Nanobody changes against ribosomal protein uL29

The target is large ribosomal subunit protein uL29 from Planctomycetota: MKARELREMSTEQLEALLRETSEALFRLRIQKQTERLASPMEPRMKRRLIARIKTILNERARAEAQKQGA

The starting binder is a nanobody, numbered sequentially along its chain: QVQLVESGGGLVQAEGSLRLSCLVSGDTSNVISMGWYRQAPGKQREFVARIIGESITNYADSVRGRFTISKDNSKKTLYLQMGSLQPEDTAVYYCRLSSDDDYWGQGTQVTVSS

Structure prediction before any mutation:
């Protein structure tokens, strides 16, 4: 999913997606320990998505803090 | 490799309903979102609806309240239930899966007559 599309999501939606993706990544770590991982690229892709979401949320938090600090 | 096959299009009268299906084959473990786009003749392809993750839905304003997106993971199928159809809904409808890459179906024609 492209960064532009993520930026169109509400903060609430991004937080929900972050929770879902983090939970899925935890389940994949359990699968990896049992040597049953079906897609070796899947944990990397989920980590990348988490990082992109966190970047957007941090940018929004900084922008909100600047408005309040004026 | 991911392949998408749309079905369910056709000719319907205004105020009618159609249900589009998108059968997905291949490895979908990296898919973040699944959705529908449409393209009317002479216009750019536009967003209709998507599911992000397992439960987050977005709709274009023009279809909100009339269309419902859903999926069935066991059947590897994405659905678009279209109600209260109007002539302006006439377009080719495309299924899209998104990860870092985009996968598109060939499209299914929906024609709404007045």
């Amino acid at each position: 999913m492209k960064a532009r599309e993520l930026r169109e999501m509400s903060t609430e939606q991004l937080e929900a997606l972050l929770r879902e993706t983090s939970e899925a990544l935890f389940r994949l770590r359990i699968q990896k320990q049992t040597e049953r991982l079906a897609s070796p690229m899947e944990p990397r892709m989920k980590r990348r998505l988490i990082a992109r979401i966190k970047t957007i949320l941090n940018e929004r938090a900084r922008a909100e803090a600047q408005k309040q600090g004026a | 490799q991911v392949q998408l096959v749309e079905s369910g299009g056709g000719l319907v009268q205004a105020e009618g309903s159609l249900r589009l299906s998108c059968l997905v084959s291949g490895d979908t473990s990296n898919v973040i979102s699944m959705g529908w786009y449409r393209q009317a003749p002479g216009k750019q392809r536009e967003f209709v609806a998507r599911i992000i993750g397992e439960s987050i839905t977005n709709y274009a304003d023009s279809v909100r309240g009339r269309f419902t997106i859903s999926k069935d993971n066991s059947k590897k199928t994405l659905y678009l239930q279209m109600g209260s159809l109007q002539p302006e809904d006439t377009a080719v409808y495309y299924c899209r899966l998104s990860s870092d890459d985009d996968y598109w179906g060939q499209g299914t024609q929906v024609t709404v007559s007045s």

All structures and changes in binding described here are computed, not measured.

1. In the binder's CDR3, Asp100 forms salt bridges with target Arg48 and Arg52 and lies against target Met45, while Asp102 makes no consistent contact. Does D100E + D102S reduce predicted affinity? Yes, it seems to decrease, and the variant has no reliable placement. Glutamate keeps the charge but may reach too far, though either change could be responsible.

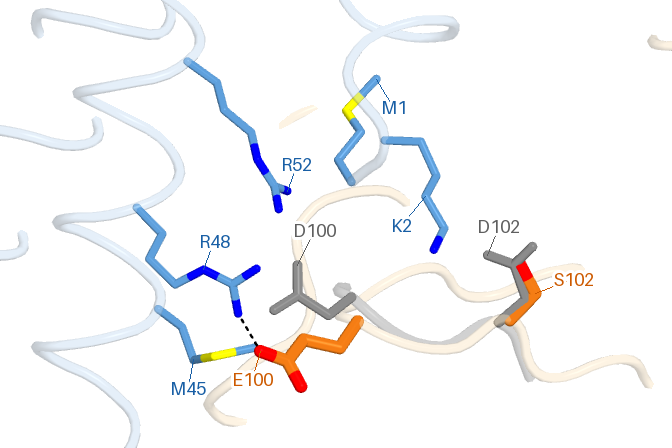
D100E + D102S with target Met1, Lys2, Met45, Arg48 and Arg52, showing old side chains in gray, new ones in orange and target residues in blue. Only one of the repeated predictions is pictured each time, with dashes for its possible hydrogen bonds; the discussion ignores those that don't recur across predictions.

2. D102Y alters only the binder's Asp102, which has no regular target partner. Does the variant retain, exceed or fall short of the starting design's predicted binding? It falls short, and its position on the target is uncertain. Direct contacts do not explain this; the aspartate may help shape CDR3.

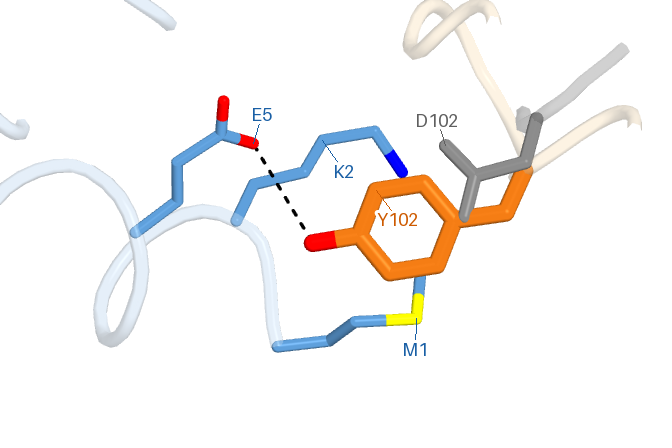
D102Y with target Met1, Lys2 and Glu5.

3. Binder Ile52, in CDR2, rests against target Met1, Met9 and Leu17, and binder Asp100 pairs with target Arg48 and Arg52. Does I52K + D100E improve or worsen predicted binding? It worsens it, leaving no dependable complex. A charge in that hydrophobic patch is plausibly costly, but neither change is tested alone.

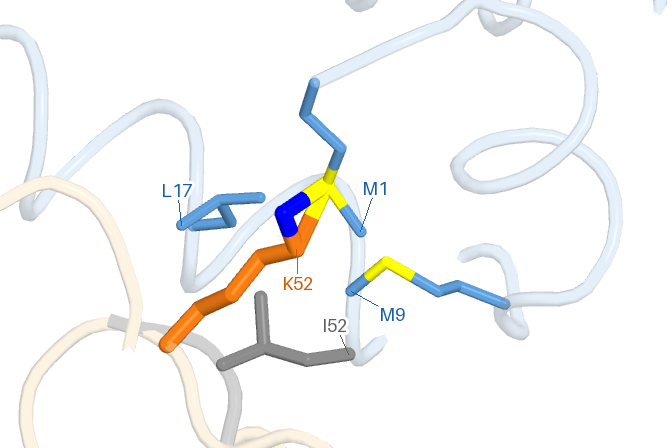
I52K with target Met1, Met9 and Leu17.

4. In CDR2, binder Arg50 forms a salt bridge with target Glu5, and the backbone of binder Glu54 hydrogen-bonds to target Glu20. How does predicted affinity respond to R50Y + E54K? It falls, and the binding arrangement is unresolved. Removing a positive charge near the target's Glu5 may hurt, although Lys54 could also contribute.

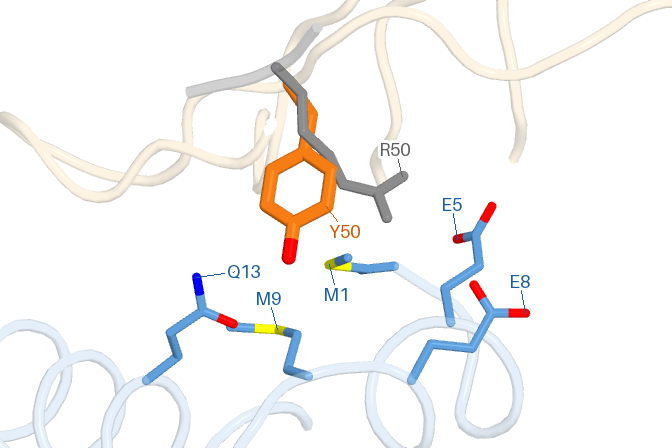
R50Y with target Met1, Glu5, Glu8, Met9 and Gln13.

5. Binder Arg96, in CDR3, also forms a salt bridge with target Glu5, whereas binder Asp102 has no lasting partner. What is R96Q + D102S likely to do to predicted binding? Diminish it, with no trustworthy placement. Neutral glutamine cannot make the salt bridge, but losing Asp102 may matter too.

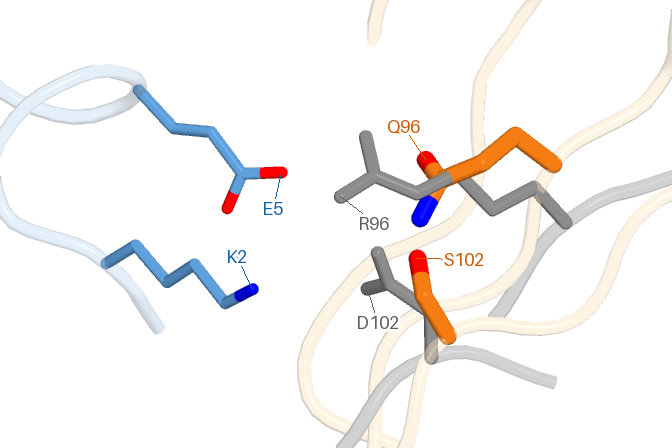
R96Q + D102S with target Lys2 and Glu5.

6. Binder Thr57, in CDR2, only grazes target Gln13. Does T57Y outperform the starting design in predicted binding? Yes, it does, and the change is carried forward. The tyrosine still only grazes that glutamine, but binder Ser55 gains a backbone hydrogen bond to target Glu20. The benefit may be indirect, through the way CDR2 settles.

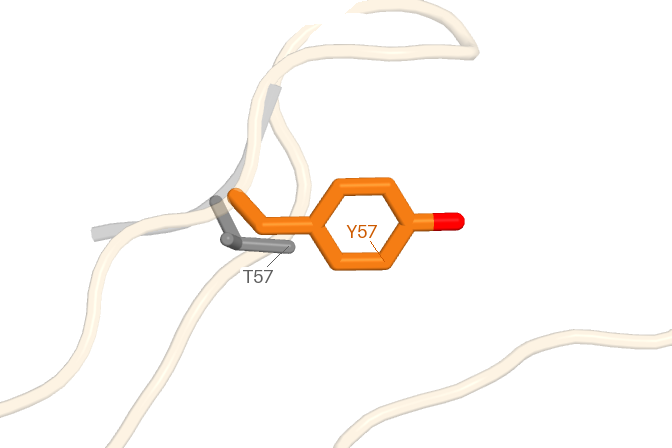
T57Y, with no target residue close enough to be drawn.

7. With Tyr57 in place, binder Arg50 merely brushes target Glu8. Does R50K reduce predicted affinity? No, it seems to increase, and Lys50 joins Tyr57 in the best design so far. The lysine lightly contacts target Met1 and Glu5, and binder Asn58 gains a hydrogen bond to target Gln13. A slimmer side chain that stays positive may suit this acidic neighborhood.

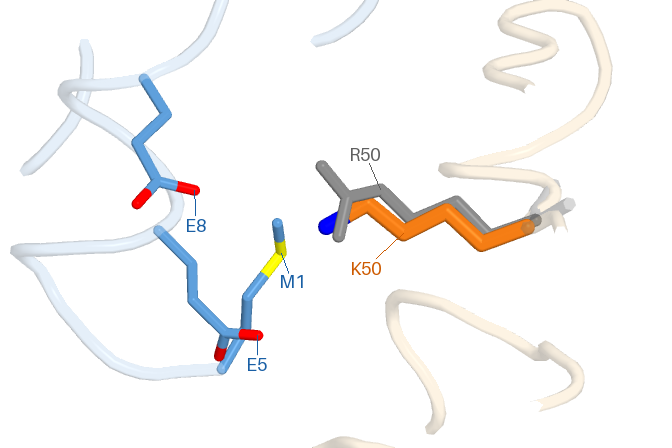
R50K with target Met1, Glu5 and Glu8.

8. Binder Asp27, in CDR1, hydrogen-bonds to target Ser39. Does D27I retain, exceed or fall short of the predicted binding of the best design so far? It falls short. Isoleucine's side chain cannot form that bond and, in this design, finds no consistent contact to compensate.

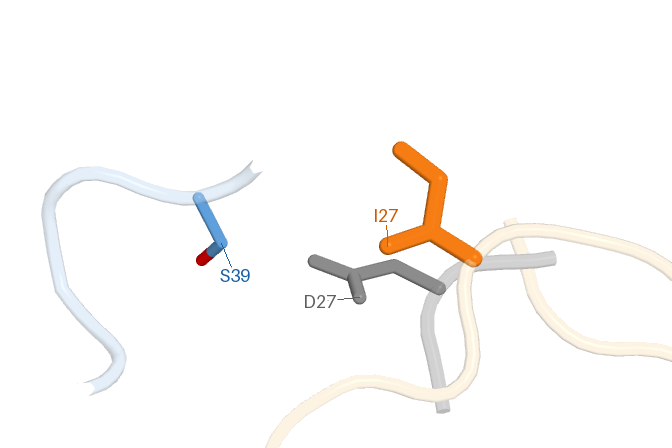
D27I with target Ser39.

9. Binder Ile56, in CDR2, nestles against target Met9, Gln13, Ala16 and Leu17. Does I56Y improve or worsen predicted binding? It worsens it greatly, and no convincing complex emerges. The site probably suits isoleucine's compact, branched shape better than a large ring.

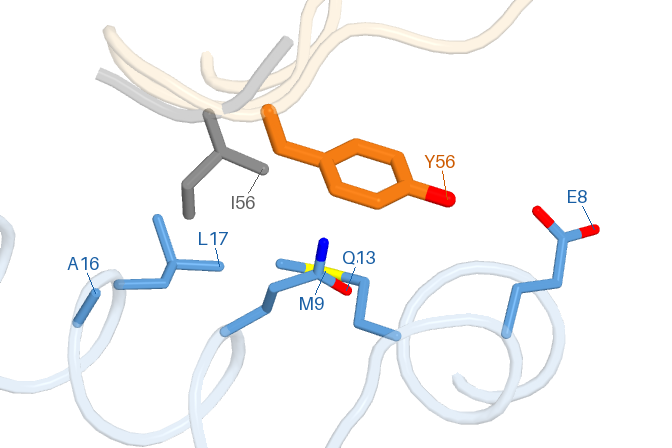
I56Y with target Glu8, Met9, Gln13, Ala16 and Leu17.

10. Binder Gly53, in CDR2, sits in faint contact with target Leu17 and Glu20. How does predicted affinity respond to G53I? It falls sharply, and the binder cannot be placed reliably. There may be no room for a side chain, or the turn may need glycine's backbone flexibility.

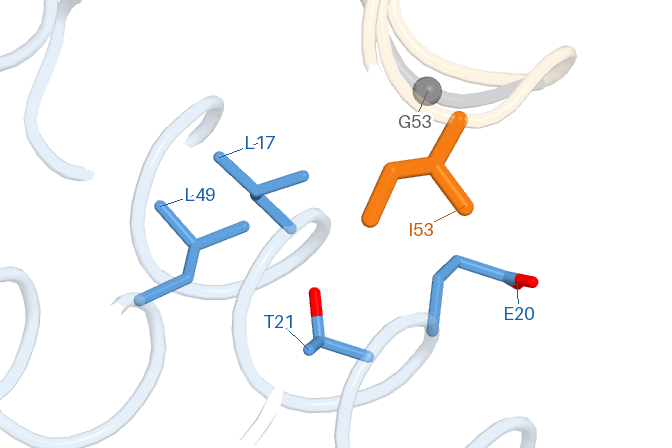
G53I with target Leu17, Glu20, Thr21 and Leu49.

11. Binder Ile32, in CDR1, leans on target Met1 and Leu49. What is I32M likely to do to predicted binding? Diminish it. Methionine keeps these partners, but binder Asn30 loses contact with target Glu42, binder Asp100 leaves target Met45, and binder Ser98 loses its hydrogen bond to the target's Met1 backbone. The longer side chain may nudge neighboring loops out of place.

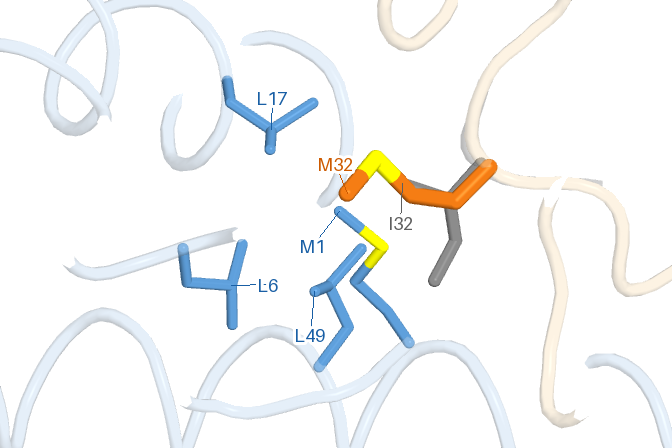
I32M with target Met1, Leu6, Leu17 and Leu49.

12. Binder Ile56 fits against target Met9, Gln13, Ala16 and Leu17. Does I56L outperform the best design so far in predicted binding? No, it underperforms. Of those target residues leucine keeps only Gln13, and binder Asn30 parts from target Glu42. Since leucine is the same size and similarly hydrophobic, the branching position probably matters.

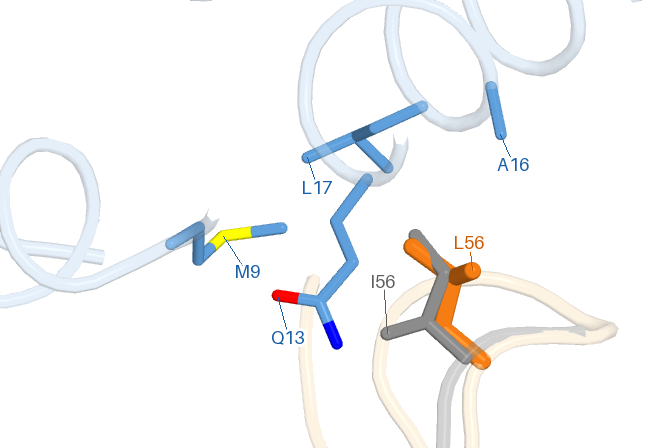
I56L with target Met9, Gln13, Ala16 and Leu17.

13. Binder Ser55, in CDR2, hydrogen-bonds to target Glu20 through its side chain and backbone. Does S55Y reduce predicted affinity? Yes, it seems to decrease. Tyr55 and binder Glu54 now press against that glutamate, but the serine's bonds vanish, as does the bond from binder Ser98 to target Met1. Added surface contact seems a poor exchange for well-placed hydrogen bonds.

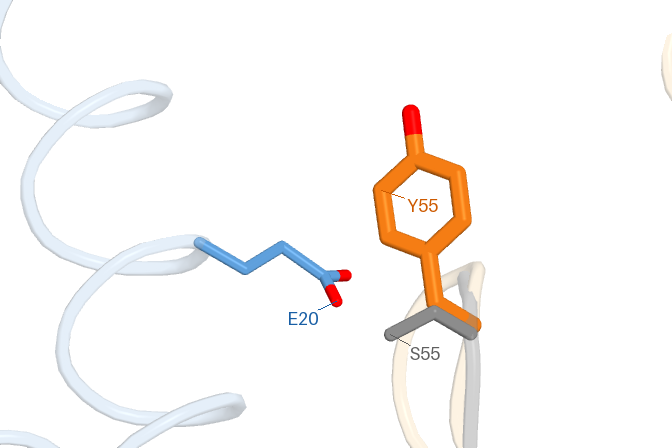
S55Y with target Glu20.

14. Binder Ser29, in CDR1, hydrogen-bonds to target Ser39 and rests against target Glu42. Does S29F retain, exceed or fall short of the predicted binding of the best design so far? It falls short. The ring meets target Met41 and Met45 instead, while binder Ser98 loses its bond to target Met1 and binder Asp100 leaves target Met45. The hydrophobic gain apparently does not repay these losses.

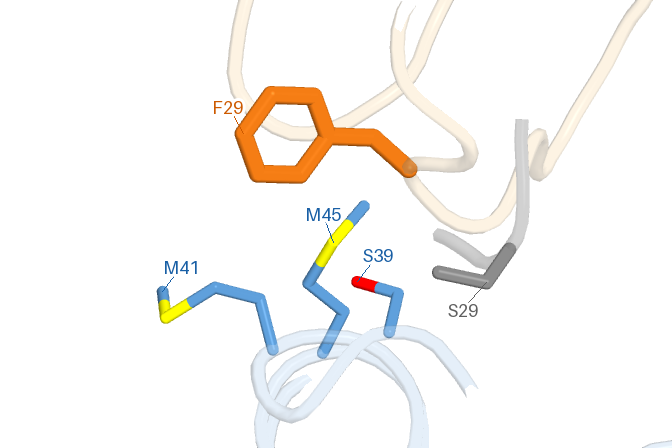
S29F with target Ser39, Met41 and Met45, the old binder laid onto the new pose.

15. Binder Ile52 occupies the patch formed by target Met1, Met9 and Leu17. Does I52F improve or worsen predicted binding? It worsens it. The binder shifts, putting the ring against target Glu5 and Met9. Binder Ile32 trades target Met1 and Leu49 for Leu6, and binder Asn30 leaves target Glu42. Binder Ser33 and Lys50 gain polar links to target Glu5 and Glu8, respectively, but the ring is probably too bulky for the original fit.

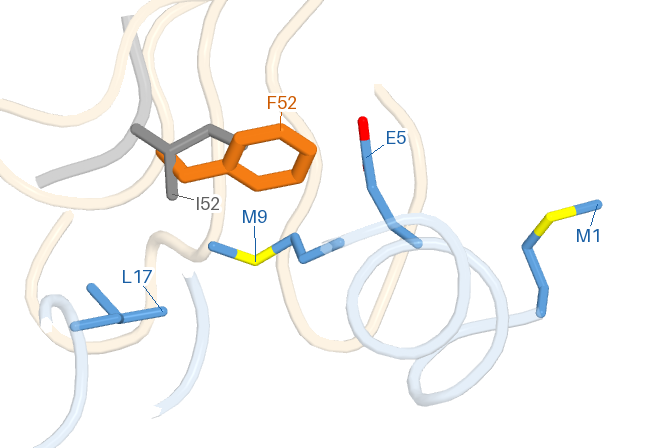
I52F with target Met1, Glu5, Met9 and Leu17.

16. Binder Asp27 bonds to target Ser39, and binder Ile56 lies against target Met9, Gln13, Ala16 and Leu17. How does predicted affinity respond to D27I + I56Y? It falls steeply, with no credible placement. Each change is unfavorable alone, and the result resembles I56Y, suggesting that the tyrosine dominates.

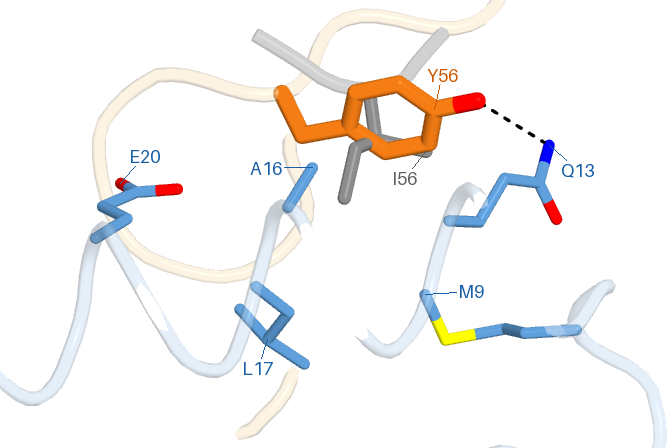
I56Y with target Met9, Gln13, Ala16, Leu17 and Glu20.

17. Binder Ser98, in CDR3, hydrogen-bonds to the backbone of target Met1. What is S98L likely to do to predicted binding? Diminish it greatly, leaving the complex ill-defined. Leucine lacks the hydroxyl and may crowd the target's N-terminus.

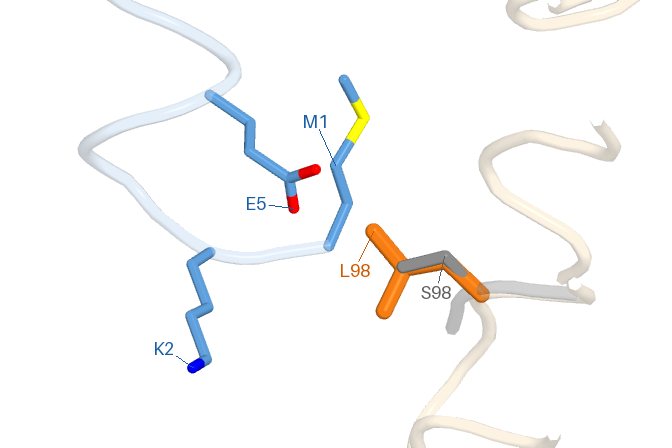
S98L with target Met1, Lys2 and Glu5, the variant laid onto the earlier design's pose.

18. In CDR1, binder Asp27 bonds to target Ser39, and binder Asn30 lies against target Glu42 and Met45. Does D27I + N30M outperform the best design so far in predicted binding? Yes, by a wide margin, and both changes are kept. Ile27 only skims target Ala38 and Glu42, and Met30 has no consistent partner, but the binder repositions. Its Thr28 now meets target Leu28 and hydrogen-bonds to target Glu42 and the Ala38 backbone, while its Ile32 leaves target Met1 and Leu49. The gain probably comes from reseating CDR1. D27I alone is unfavorable and N30M is untested alone, so whether both are needed is unknown.

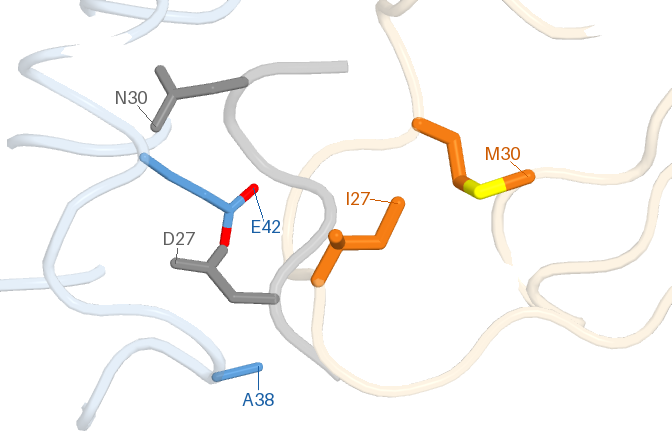
D27I + N30M with target Ala38 and Glu42, the old binder laid onto the new pose.

19. Binder Ile27 has only glancing contact with target Ala38 and Glu42. Does I27L reduce predicted affinity? No, it seems steady, and Ile27 stays. Leucine sits more firmly against that glutamate without a clear benefit, suggesting that this edge position accepts either shape.

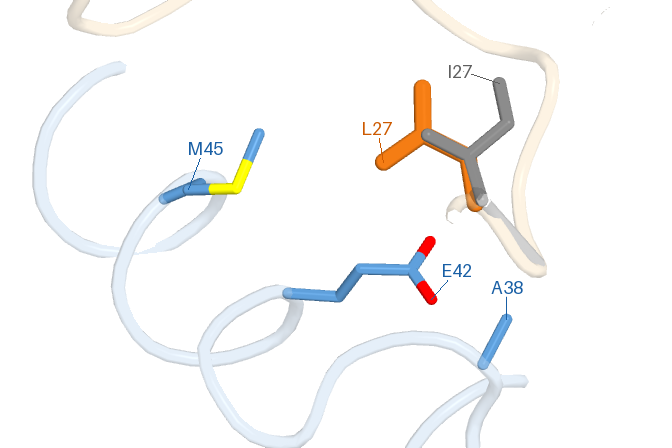
I27L with target Ala38, Glu42 and Met45.

The best design overall carries D27I + N30M + R50K + T57Y and is predicted to bind far better than the start: QVQLVESGGGLVQAEGSLRLSCLVSGITSMVISMGWYRQAPGKQREFVAKIIGESIYNYADSVRGRFTISKDNSKKTLYLQMGSLQPEDTAVYYCRLSSDDDYWGQGTQVTVSS

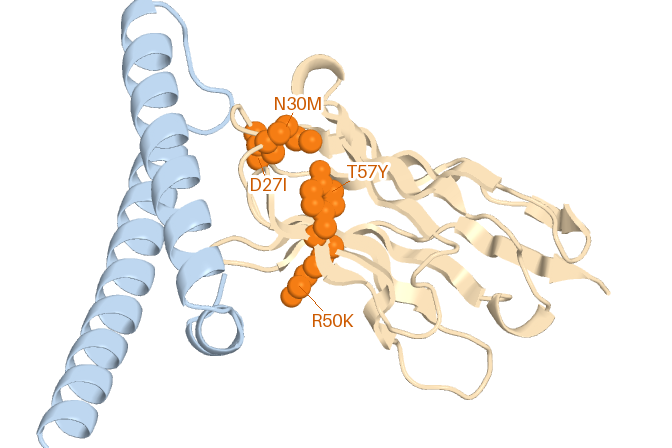
The whole final complex, with the target in pale blue, the binder in pale orange and side chains that differ from the start as orange spheres.

The predictions favor a compact, branched hydrophobic residue at binder position 52, against target Met1, Met9 and Leu17, and another at 56, beside target Gln13. Isoleucine fares best at both. Between them, the binder's Gly53 is best kept, along with Ser55, which joins the Glu54 backbone in hydrogen-bonding to target Glu20. Lys50 and Tyr57 help the binder despite little direct contact.

In CDR3, the modelled interface pairs positive Arg96 with target Glu5 and negative Asp100 with target Arg48 and Arg52, while the binder's Ser99 backbone bonds to that of target Met1. In the reseated CDR1, small polar Thr28 and Ser29 engage target Leu28 and Glu42, and binder Val31 lies against target Glu20 and Ala24, its backbone bonding to target Lys46.

The predictions argue against aromatic rings at binder positions 29, 52, 55, 56 and 102, added bulk at 53 or 98, methionine at 32, and isoleucine at 27 without Met30. Overall, they favor closely fitting side chains and well-placed hydrogen bonds over extra bulk at the interface.